User: The target is the Protein Smg homolog from Nitrosococcus oceani.

Target sequence: MKENVLDVLMYLFQNYMDSEVESQPTKESLEVELTEAGFHHAEIGKAFDWLEGLALLQQSEPRRFPVTNSSIRIFTLHEKEKLDTECRGFLLFLEQVGVLDSMTRELIIDRVMALEAEDFDLEHLKWVILMVLSHQPGQEAAYAWMEDLVFDEVSDLLH

Starting minibinder: PRRLGSMTEEEKREALEELQEEFREEVEEVEEKYAGGDADPRERRRAMRRVRFFYFADMLQILVQ

Co-folded model of the target and the binder:
């Protein structure tokens, strides 16, 4: 099993999206379930830390992310090491067509850089985008656009 | 307490109760919208998946604070 924060998150969401049961778990009960599924405690803790970071950033005033006047986002060397050409092109495309604004783009990049995932690829990026959009009010159209890219292929495989 | 730090356990409980009520209402809306015999099953599945995804995402956001 890969030690990957995103794998923990995908496991949790898939369990709840496939369930007809209305439940109110606690953080502790989710941690137990994840441990029984075979995730290491360190991975589980990092996944919840990542979610907490997302929640705090989305509650903060938008001016916490510096906004440049550049019309083209310039990626740092460190960002290019994780976001390959395909990922960077996808982000720029989504912004060009209006799915993402610059603030949401920067939040997505911040959350990507907070992951310790090996072999980060476009499918991982789509999941991060989906999770960021689900936590932003008024982004339902952008979420619906991304949902088809993430779930329709995966739902055929997962049953 | 400021929203930037943490929520009290009472604040979490109240937020989760409100979220669950909203979830029930959204589920009922999907079921009513797609109750007809000619409703598209793919659109019904997508609508329900969206409702469940947002419910769980919002619940996690409350639980980690």
């Amino acid at each position: 099993m890969k030690e990957n924060v995103l794998d923990v998150l995908m496991y949790l969401f898939q369990n709840y999206m496939d369930s007809e049961v209305e439940s109110q778990p606690t953080k502790e009960s989710l941690e137990v379930e994840l441990t029984e599924a075979g995730f290491h405690h360190a991975e589980i803790g990092k996944a919840f830390d990542w979610l907490e970071g997302l929640a705090l950033l989305q509650q903060s005033e938008p001016r916490r992310f510096p906004v440049t006047n550049s019309s083209i986002r310039i990626f740092t060397l460190h960002e290019k090491e994780k976001l390959d050409t395909e990922c960077r092109g996808f982000l720029l495309f989504l912004e060009q067509v209006g799915v993402l604004d610059s603030m949401t783009r920067e939040l997505i990049i911040d959350r990507v850089m907070a992951l310790e995932a090996e072999d980060f690829d476009l499918e991982h990026l789509k999941w991060v985008i989906l999770m960021v959009l689900s936590h932003q009010p008024g982004q339902e159209a952008a979420y619906a656009w991304m949902e088809d890219l993430v779930f329709d292929e995966v739902s055929d495989l997962l049953h | 307490p400021r929203r930037l730090g943490s929520m009290t356990e009472e604040e979490k409980r109240e937020a989760l109760e409100e979220l669950q009520e909203e979830f029930r209402e959204e589920v009922e809306e999907v079921e009513e919208k797609y109750a007809g015999g000619d409703a598209d099953p793919r659109e019904r599945r997508r609508a329900m998946r969206r409702v469940r995804f947002f419910y769980f995402a919002d619940m996690l956001q409350i639980l980690v604070q």

Advisor: All structures and binding effects here come from computation, not measurement.

User: What does Y55S+Q61T do in the binder's second helix?

Advisor: Y55 hydrogen-bonds to the backbone of target S23, and Q61 rests against target A55 and H135. The pair gives a slight predicted gain and becomes the working design. S55 has no lasting contact, while T61 hydrogen-bonds to target H135. That bond may help, though the trial cannot separate the two swaps.

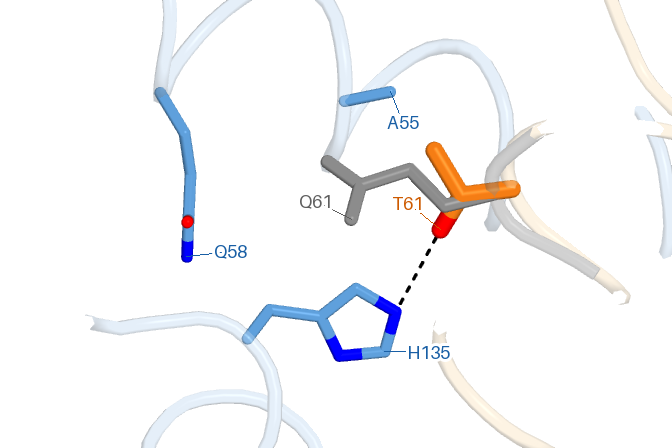
Q61T is shown with target A55, Q58 and H135, with the old side chain gray, the new one orange and target residues blue. Dashes in these pictures mark polar contacts in a single prediction; a bond that most other predictions lack is treated as absent in the text.

User: What about E26Q in the first helix?

Advisor: E26 has no stable contact with the target. The swap comes out slightly ahead in the prediction and is kept. Q26 makes none either, although binder F54 now meets target E140. Removing a negative charge may suit this acidic target, but direct contacts don't explain the gain.

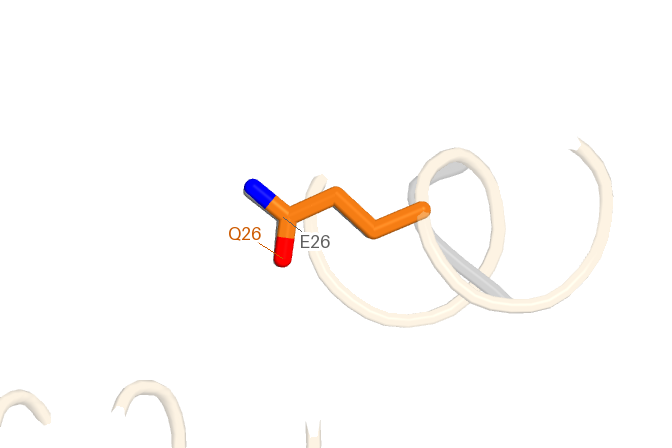
E26Q is shown with no target residue near enough to draw.

User: And P1S+R2L, at the binder's N-terminus?

Advisor: Neither loop residue holds on to the target. Predicted binding is about the same, so the working design stands. S1 stays free and L2 only grazes target L56 and L57, probably too lightly to matter.

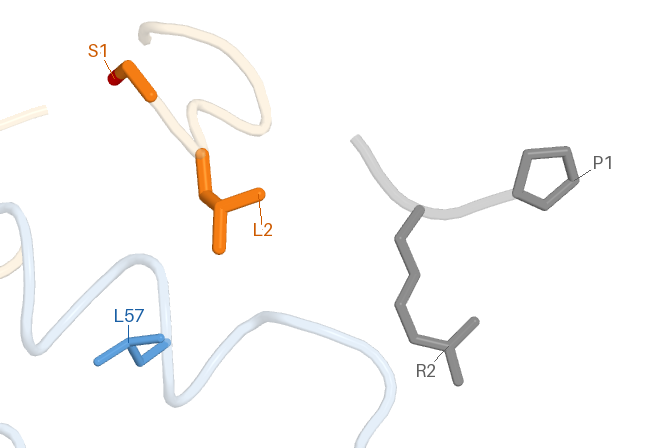
R2L and P1S appear near target L57, with the old binder overlaid on the new pose.

User: How does Q20H fare?

Advisor: Q20, in the first helix, hydrogen-bonds to target Q24. The prediction is essentially unchanged, and the swap is dropped. H20 bonds to the backbone of target V21 and leans on E22, apparently trading one polar contact for a comparable one.

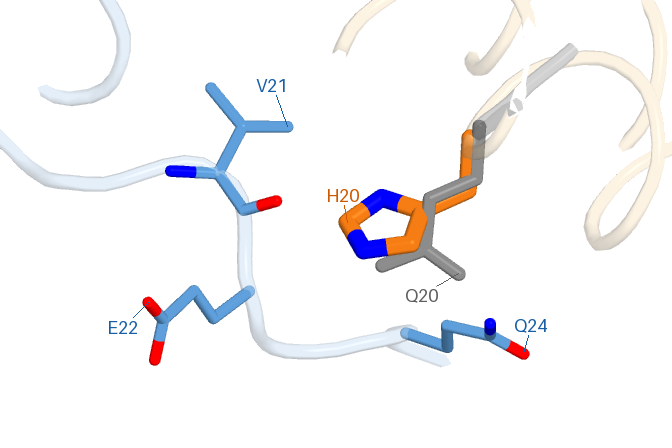
Q20H is shown beside target V21, E22 and Q24.

User: What happens with V64N?

Advisor: V64, near the end of the second helix, nestles against target F48, L51 and E52. The swap is predicted to impair binding, so valine stays. The pose shifts, and N64 keeps only target E52, to which it hydrogen-bonds. A polar amide probably cannot replace the nonpolar contact with the other two.

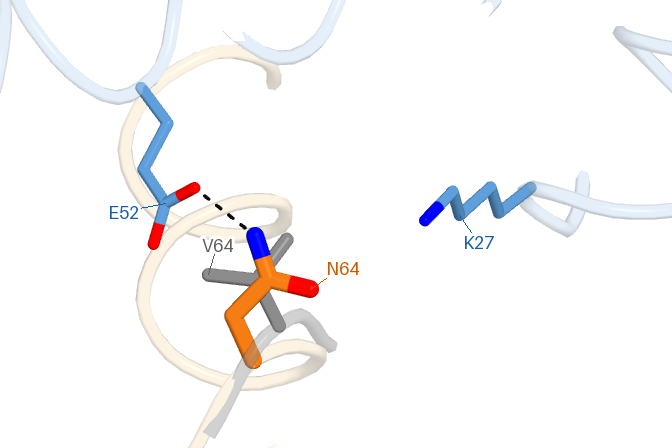
V64N appears with target K27 and E52, with the old binder superimposed on the new pose.

User: What does R50F change?

Advisor: R50, in the second helix, lies against target Y143 and forms a salt bridge with E147. The result is a predicted tie, and arginine stays. F50 contacts target E140 and Y143, and its backbone hydrogen-bonds to E147. Aromatic packing may make up for the missing charge pair.

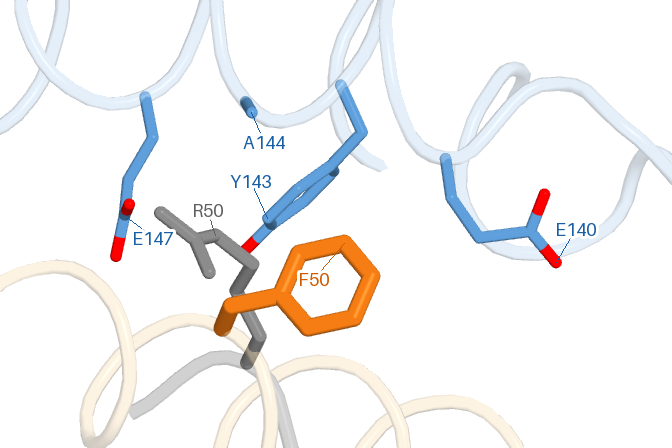
R50F is shown among target E140, Y143, A144 and E147.

User: And R46K+V64W?

Advisor: R46, early in the second helix, forms salt bridges with target D148 and D152, while V64 sits on target F48, L51 and E52. The pair comes out level in the prediction and is set aside. K46 preserves both bridges, and W64 adds target K27 and L30 to valine's partners. This patch seems to accept a larger hydrophobic group, with no evident benefit.

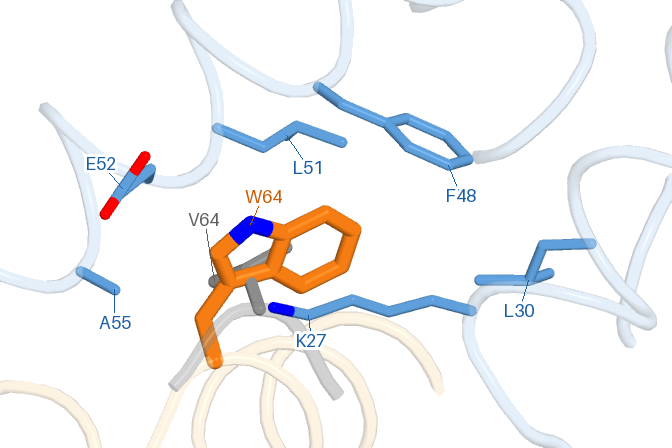
V64W is shown with target K27, L30, F48, L51 and E52.

User: How about E17Y+R46Y+A57N?

Advisor: E17, in the first helix, brushes target Q24. In the second, R46 pairs with target D148 and D152, and A57 touches target F13. Predicted binding hardly moves, and none is kept. Y17 still only brushes target Q24, Y46 exchanges the bridges for contact with target E147 and F151, and N57 meets target M131 and H135 while hydrogen-bonding to S134. New contacts may offset lost ones.

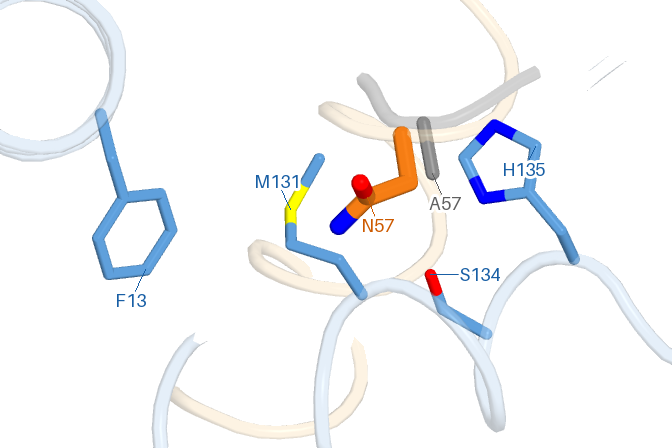
A57N is shown near target F13, M131, S134 and H135.

User: What comes of R24K+F54Y?

Advisor: R24, in the first helix, has no regular partner, and F54, in the second, lies on target S134, E140 and Y143. There is no clear predicted change, so both swaps are left out. K24 reaches target V21, and Y54 retains target S134 and Y143, suggesting that either ring can cover this surface.

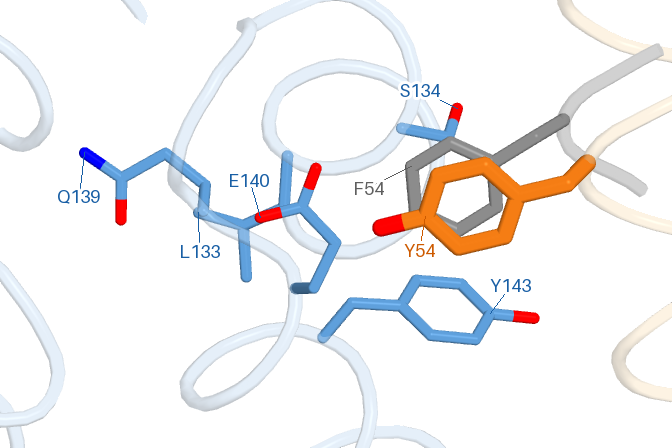
F54Y is shown with target S134, E140 and Y143.

User: What about Q20L+F53E?

Advisor: Q20 bonds to target Q24, while F53, midway along the second helix, sits among target F13, M17, W127, L130, S134 and Y143. The predicted loss is large, and the pair is rejected. No reliable pose emerges, so new contacts cannot be described. Putting a charge into a mostly hydrophobic pocket is the likely cause, though Q20L may contribute.

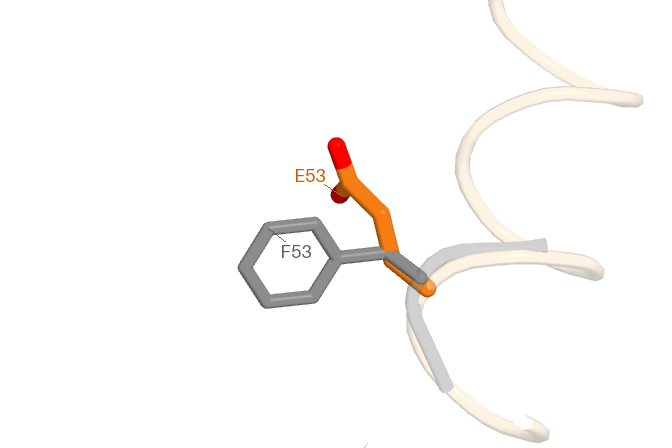
F53E appears with the old binder overlaid on the new pose and no target residue close enough to draw.

User: And Q20E+R52M+V64G?

Advisor: Q20 bonds to target Q24, R52 in the second helix skims target Y16, M17 and S19, and V64 rests on target F48, L51 and E52. This trial comes out slightly behind in the prediction and is dropped. The binder takes a different pose, with M52 against target M17, V21 and P25, while E20 and G64 scarcely reach target Q24 and E52, respectively. Glycine removes nonpolar packing and tends to loosen helices, which may outweigh anything methionine adds.

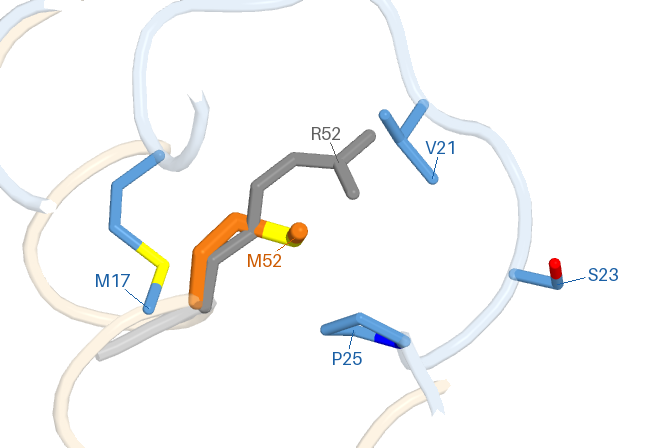
R52M appears with target M17, V21, S23 and P25, with the old binder laid over the new pose.

User: What does R3E+R49M+A57F do?

Advisor: R3, in the opening loop, has no lasting contact. R49, in the second helix, lies along target M17 and F151 and forms a salt bridge with E147, while A57 touches target F13. The combination is predicted to impair binding and is discarded. E3 stays free, M49 keeps target M17 and F151 but loses E147, and F57 reaches target L51, L54, M131 and H135. Binder R50 also loses its bridge to target E147. Weaker charge pairing or the bulk of F57 could be responsible.

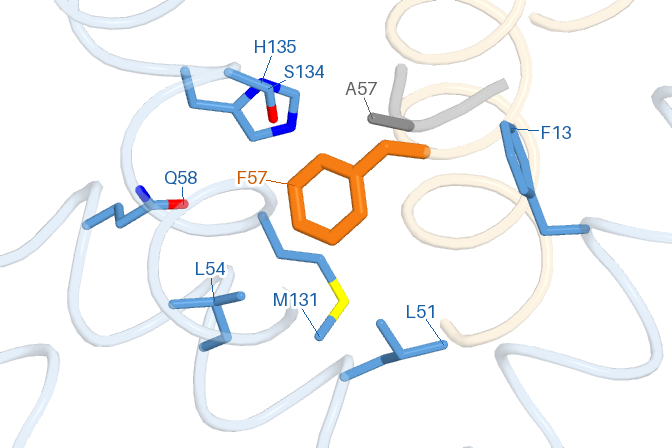
A57F is shown among target F13, L51, L54, M131 and H135.

User: How about F23L+R24K+F56T?

Advisor: In the first helix, F23 touches target V21 and R24 is unengaged. In the second, F56 rests on target L12, F13 and Y16. The trio is predicted to improve binding and becomes the working design. L23 and K24 have no stable partners, and T56 keeps target F13 and Y16. Binder L60 now reaches target L12, binder L63 meets target L30, and the backbone of binder R13 bonds to target Q24. Smaller side chains may let the helices settle closer, but no single swap can be credited.

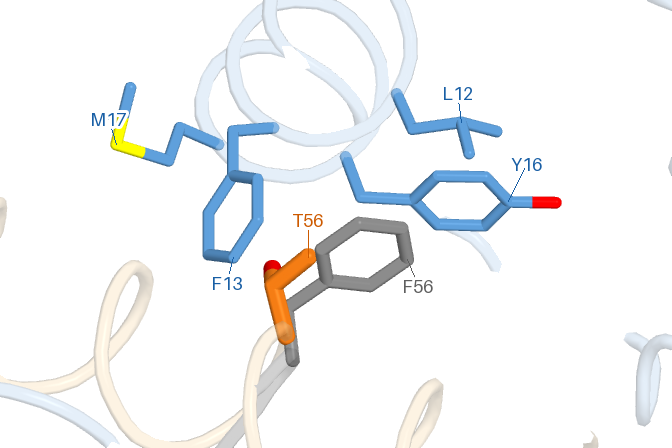
F56T is shown beside target L12, F13, Y16 and M17.

User: What happens with E17R?

Advisor: E17 only grazes target Q24. Reversing its charge is neutral in the prediction, so glutamate stays. R17 finds no lasting partner, suggesting that this position is too peripheral for its charge to matter much.

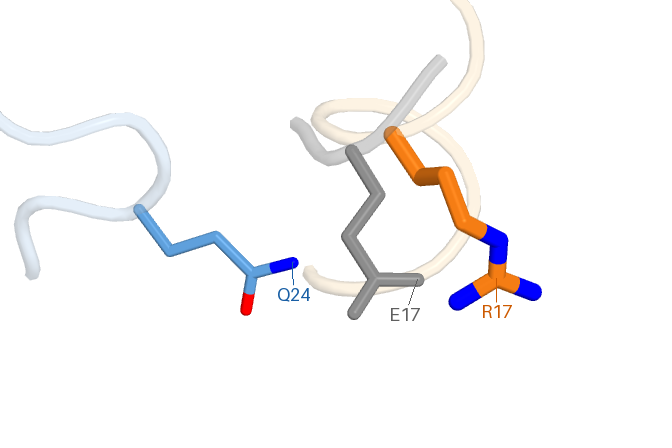
E17R is shown near target Q24.

User: And L4N+R49W?

Advisor: L4, in the opening loop, leans on target Q59, and R49 lies against target E147 and F151. The pair brings a predicted loss and is not kept. N4 makes a backbone hydrogen bond to target Q59. W49 spreads over target M17, F151, V154 and S155 but leaves E147, and binder F53 loses target S134. Both trials replacing R49 fall behind, hinting that arginine suits this acidic edge, though neither isolates it.

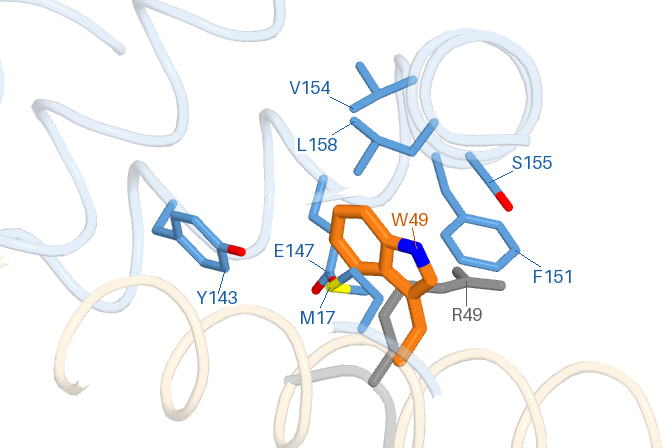
R49W is shown with target M17, E147, F151, V154 and S155.

User: What does Q20H do on the current working design?

Advisor: Q20 now just skims target S23 and Q24. Again the prediction shows no real change, and glutamine stays. H20 bonds to the backbone of target V21 and contacts V21, E22 and Q24, but binder R13 and L16 let go of target Q24, so the changes may cancel.

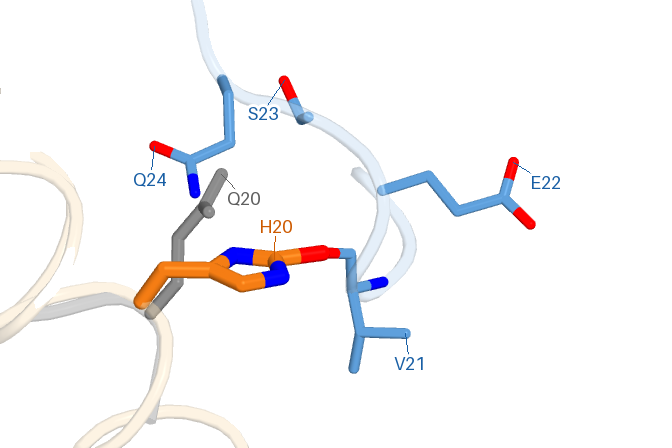
Q20H is shown alongside target V21, E22, S23 and Q24.

User: What about Q20H+D40S+T61M?

Advisor: Q20 skims target S23 and Q24, D40 sits unengaged in the loop between the helices, and T61 hydrogen-bonds to target H135. This set comes out behind in the prediction and is dropped. H20 grazes target V21, S40 stays free, and M61 lies against target L51, L54, A55 and H135 without threonine's bond. Since Q20H alone is neutral, losing that bond is a plausible cause, though D40S cannot be excluded.

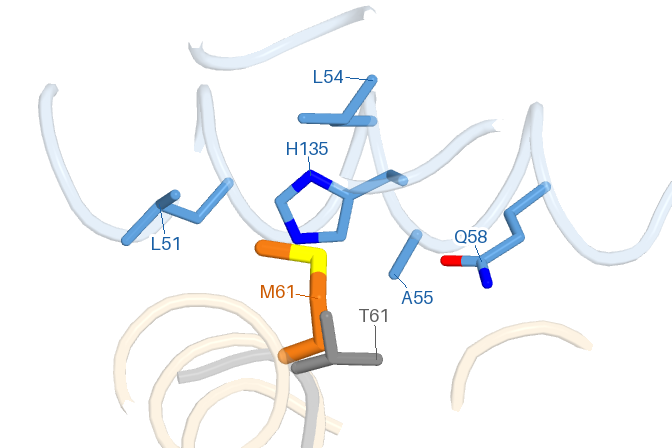
T61M is shown among target L51, L54, A55 and H135.

User: How does F54Y fare by itself?

Advisor: F54 rests on target S134 and Y143. Predicted binding holds level, and phenylalanine stays. Y54 has the same partners, so its hydroxyl seems to add little.

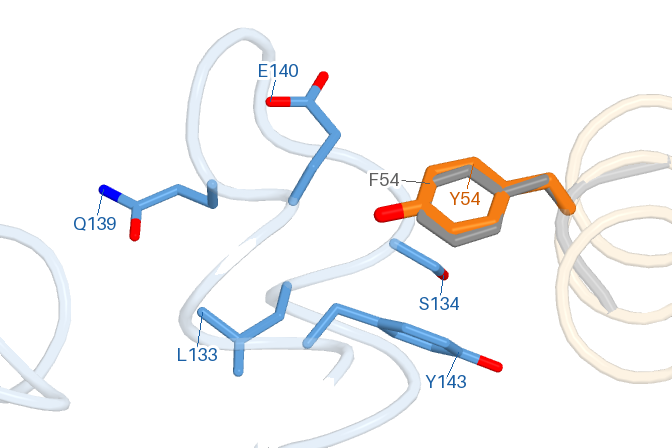
F54Y is shown near target L133, S134, Q139, E140 and Y143.

User: Which design is best overall?

Advisor: It carries Y55S+Q61T, E26Q and F23L+R24K+F56T. Together they give a large predicted gain over the start, with moderate confidence in the modelled interface.

Final sequence: PRRLGSMTEEEKREALEELQEELKEQVEEVEEKYAGGDADPRERRRAMRRVRFFSTADMLTILVQ

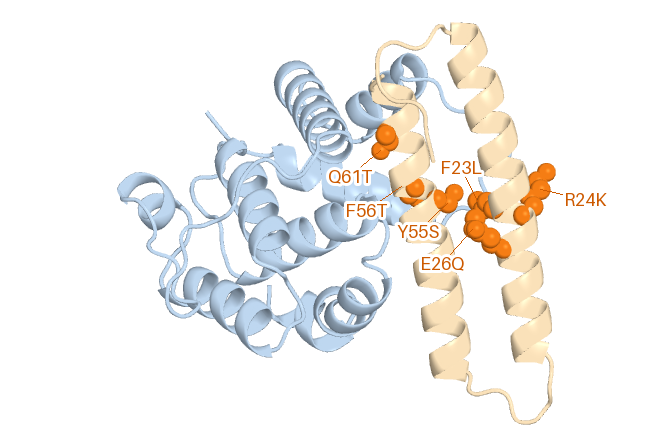
The final complex has the target in pale blue and the binder in pale orange, with side chains changed from the start as orange spheres.

User: What does this target want from a binder?

Advisor: The predictions favor a helix with a hydrophobic face, centered on an aromatic residue like binder F53 in the pocket around target F13, M17, W127, L130 and Y143. Binder M59, L60, L63 and V64 extend that face. Position 64 appears to want a nonpolar side chain, and position 54 takes phenylalanine or tyrosine. Compact threonines at binder 56 and 61 accompany predicted gains, the latter bonding to target H135.

Binder R46, R49 and R50 face the target's acidic stretch around E147 and D148. Positions 46 and 50 tolerate aromatic replacements, while R49 looks the most worth keeping.

The predictions disfavor asparagine at binder position 64. Less certainly, because those swaps come in groups, they also argue against a negative charge at 53, glycine at 64, methionine at 61 and hydrophobic replacements at 49.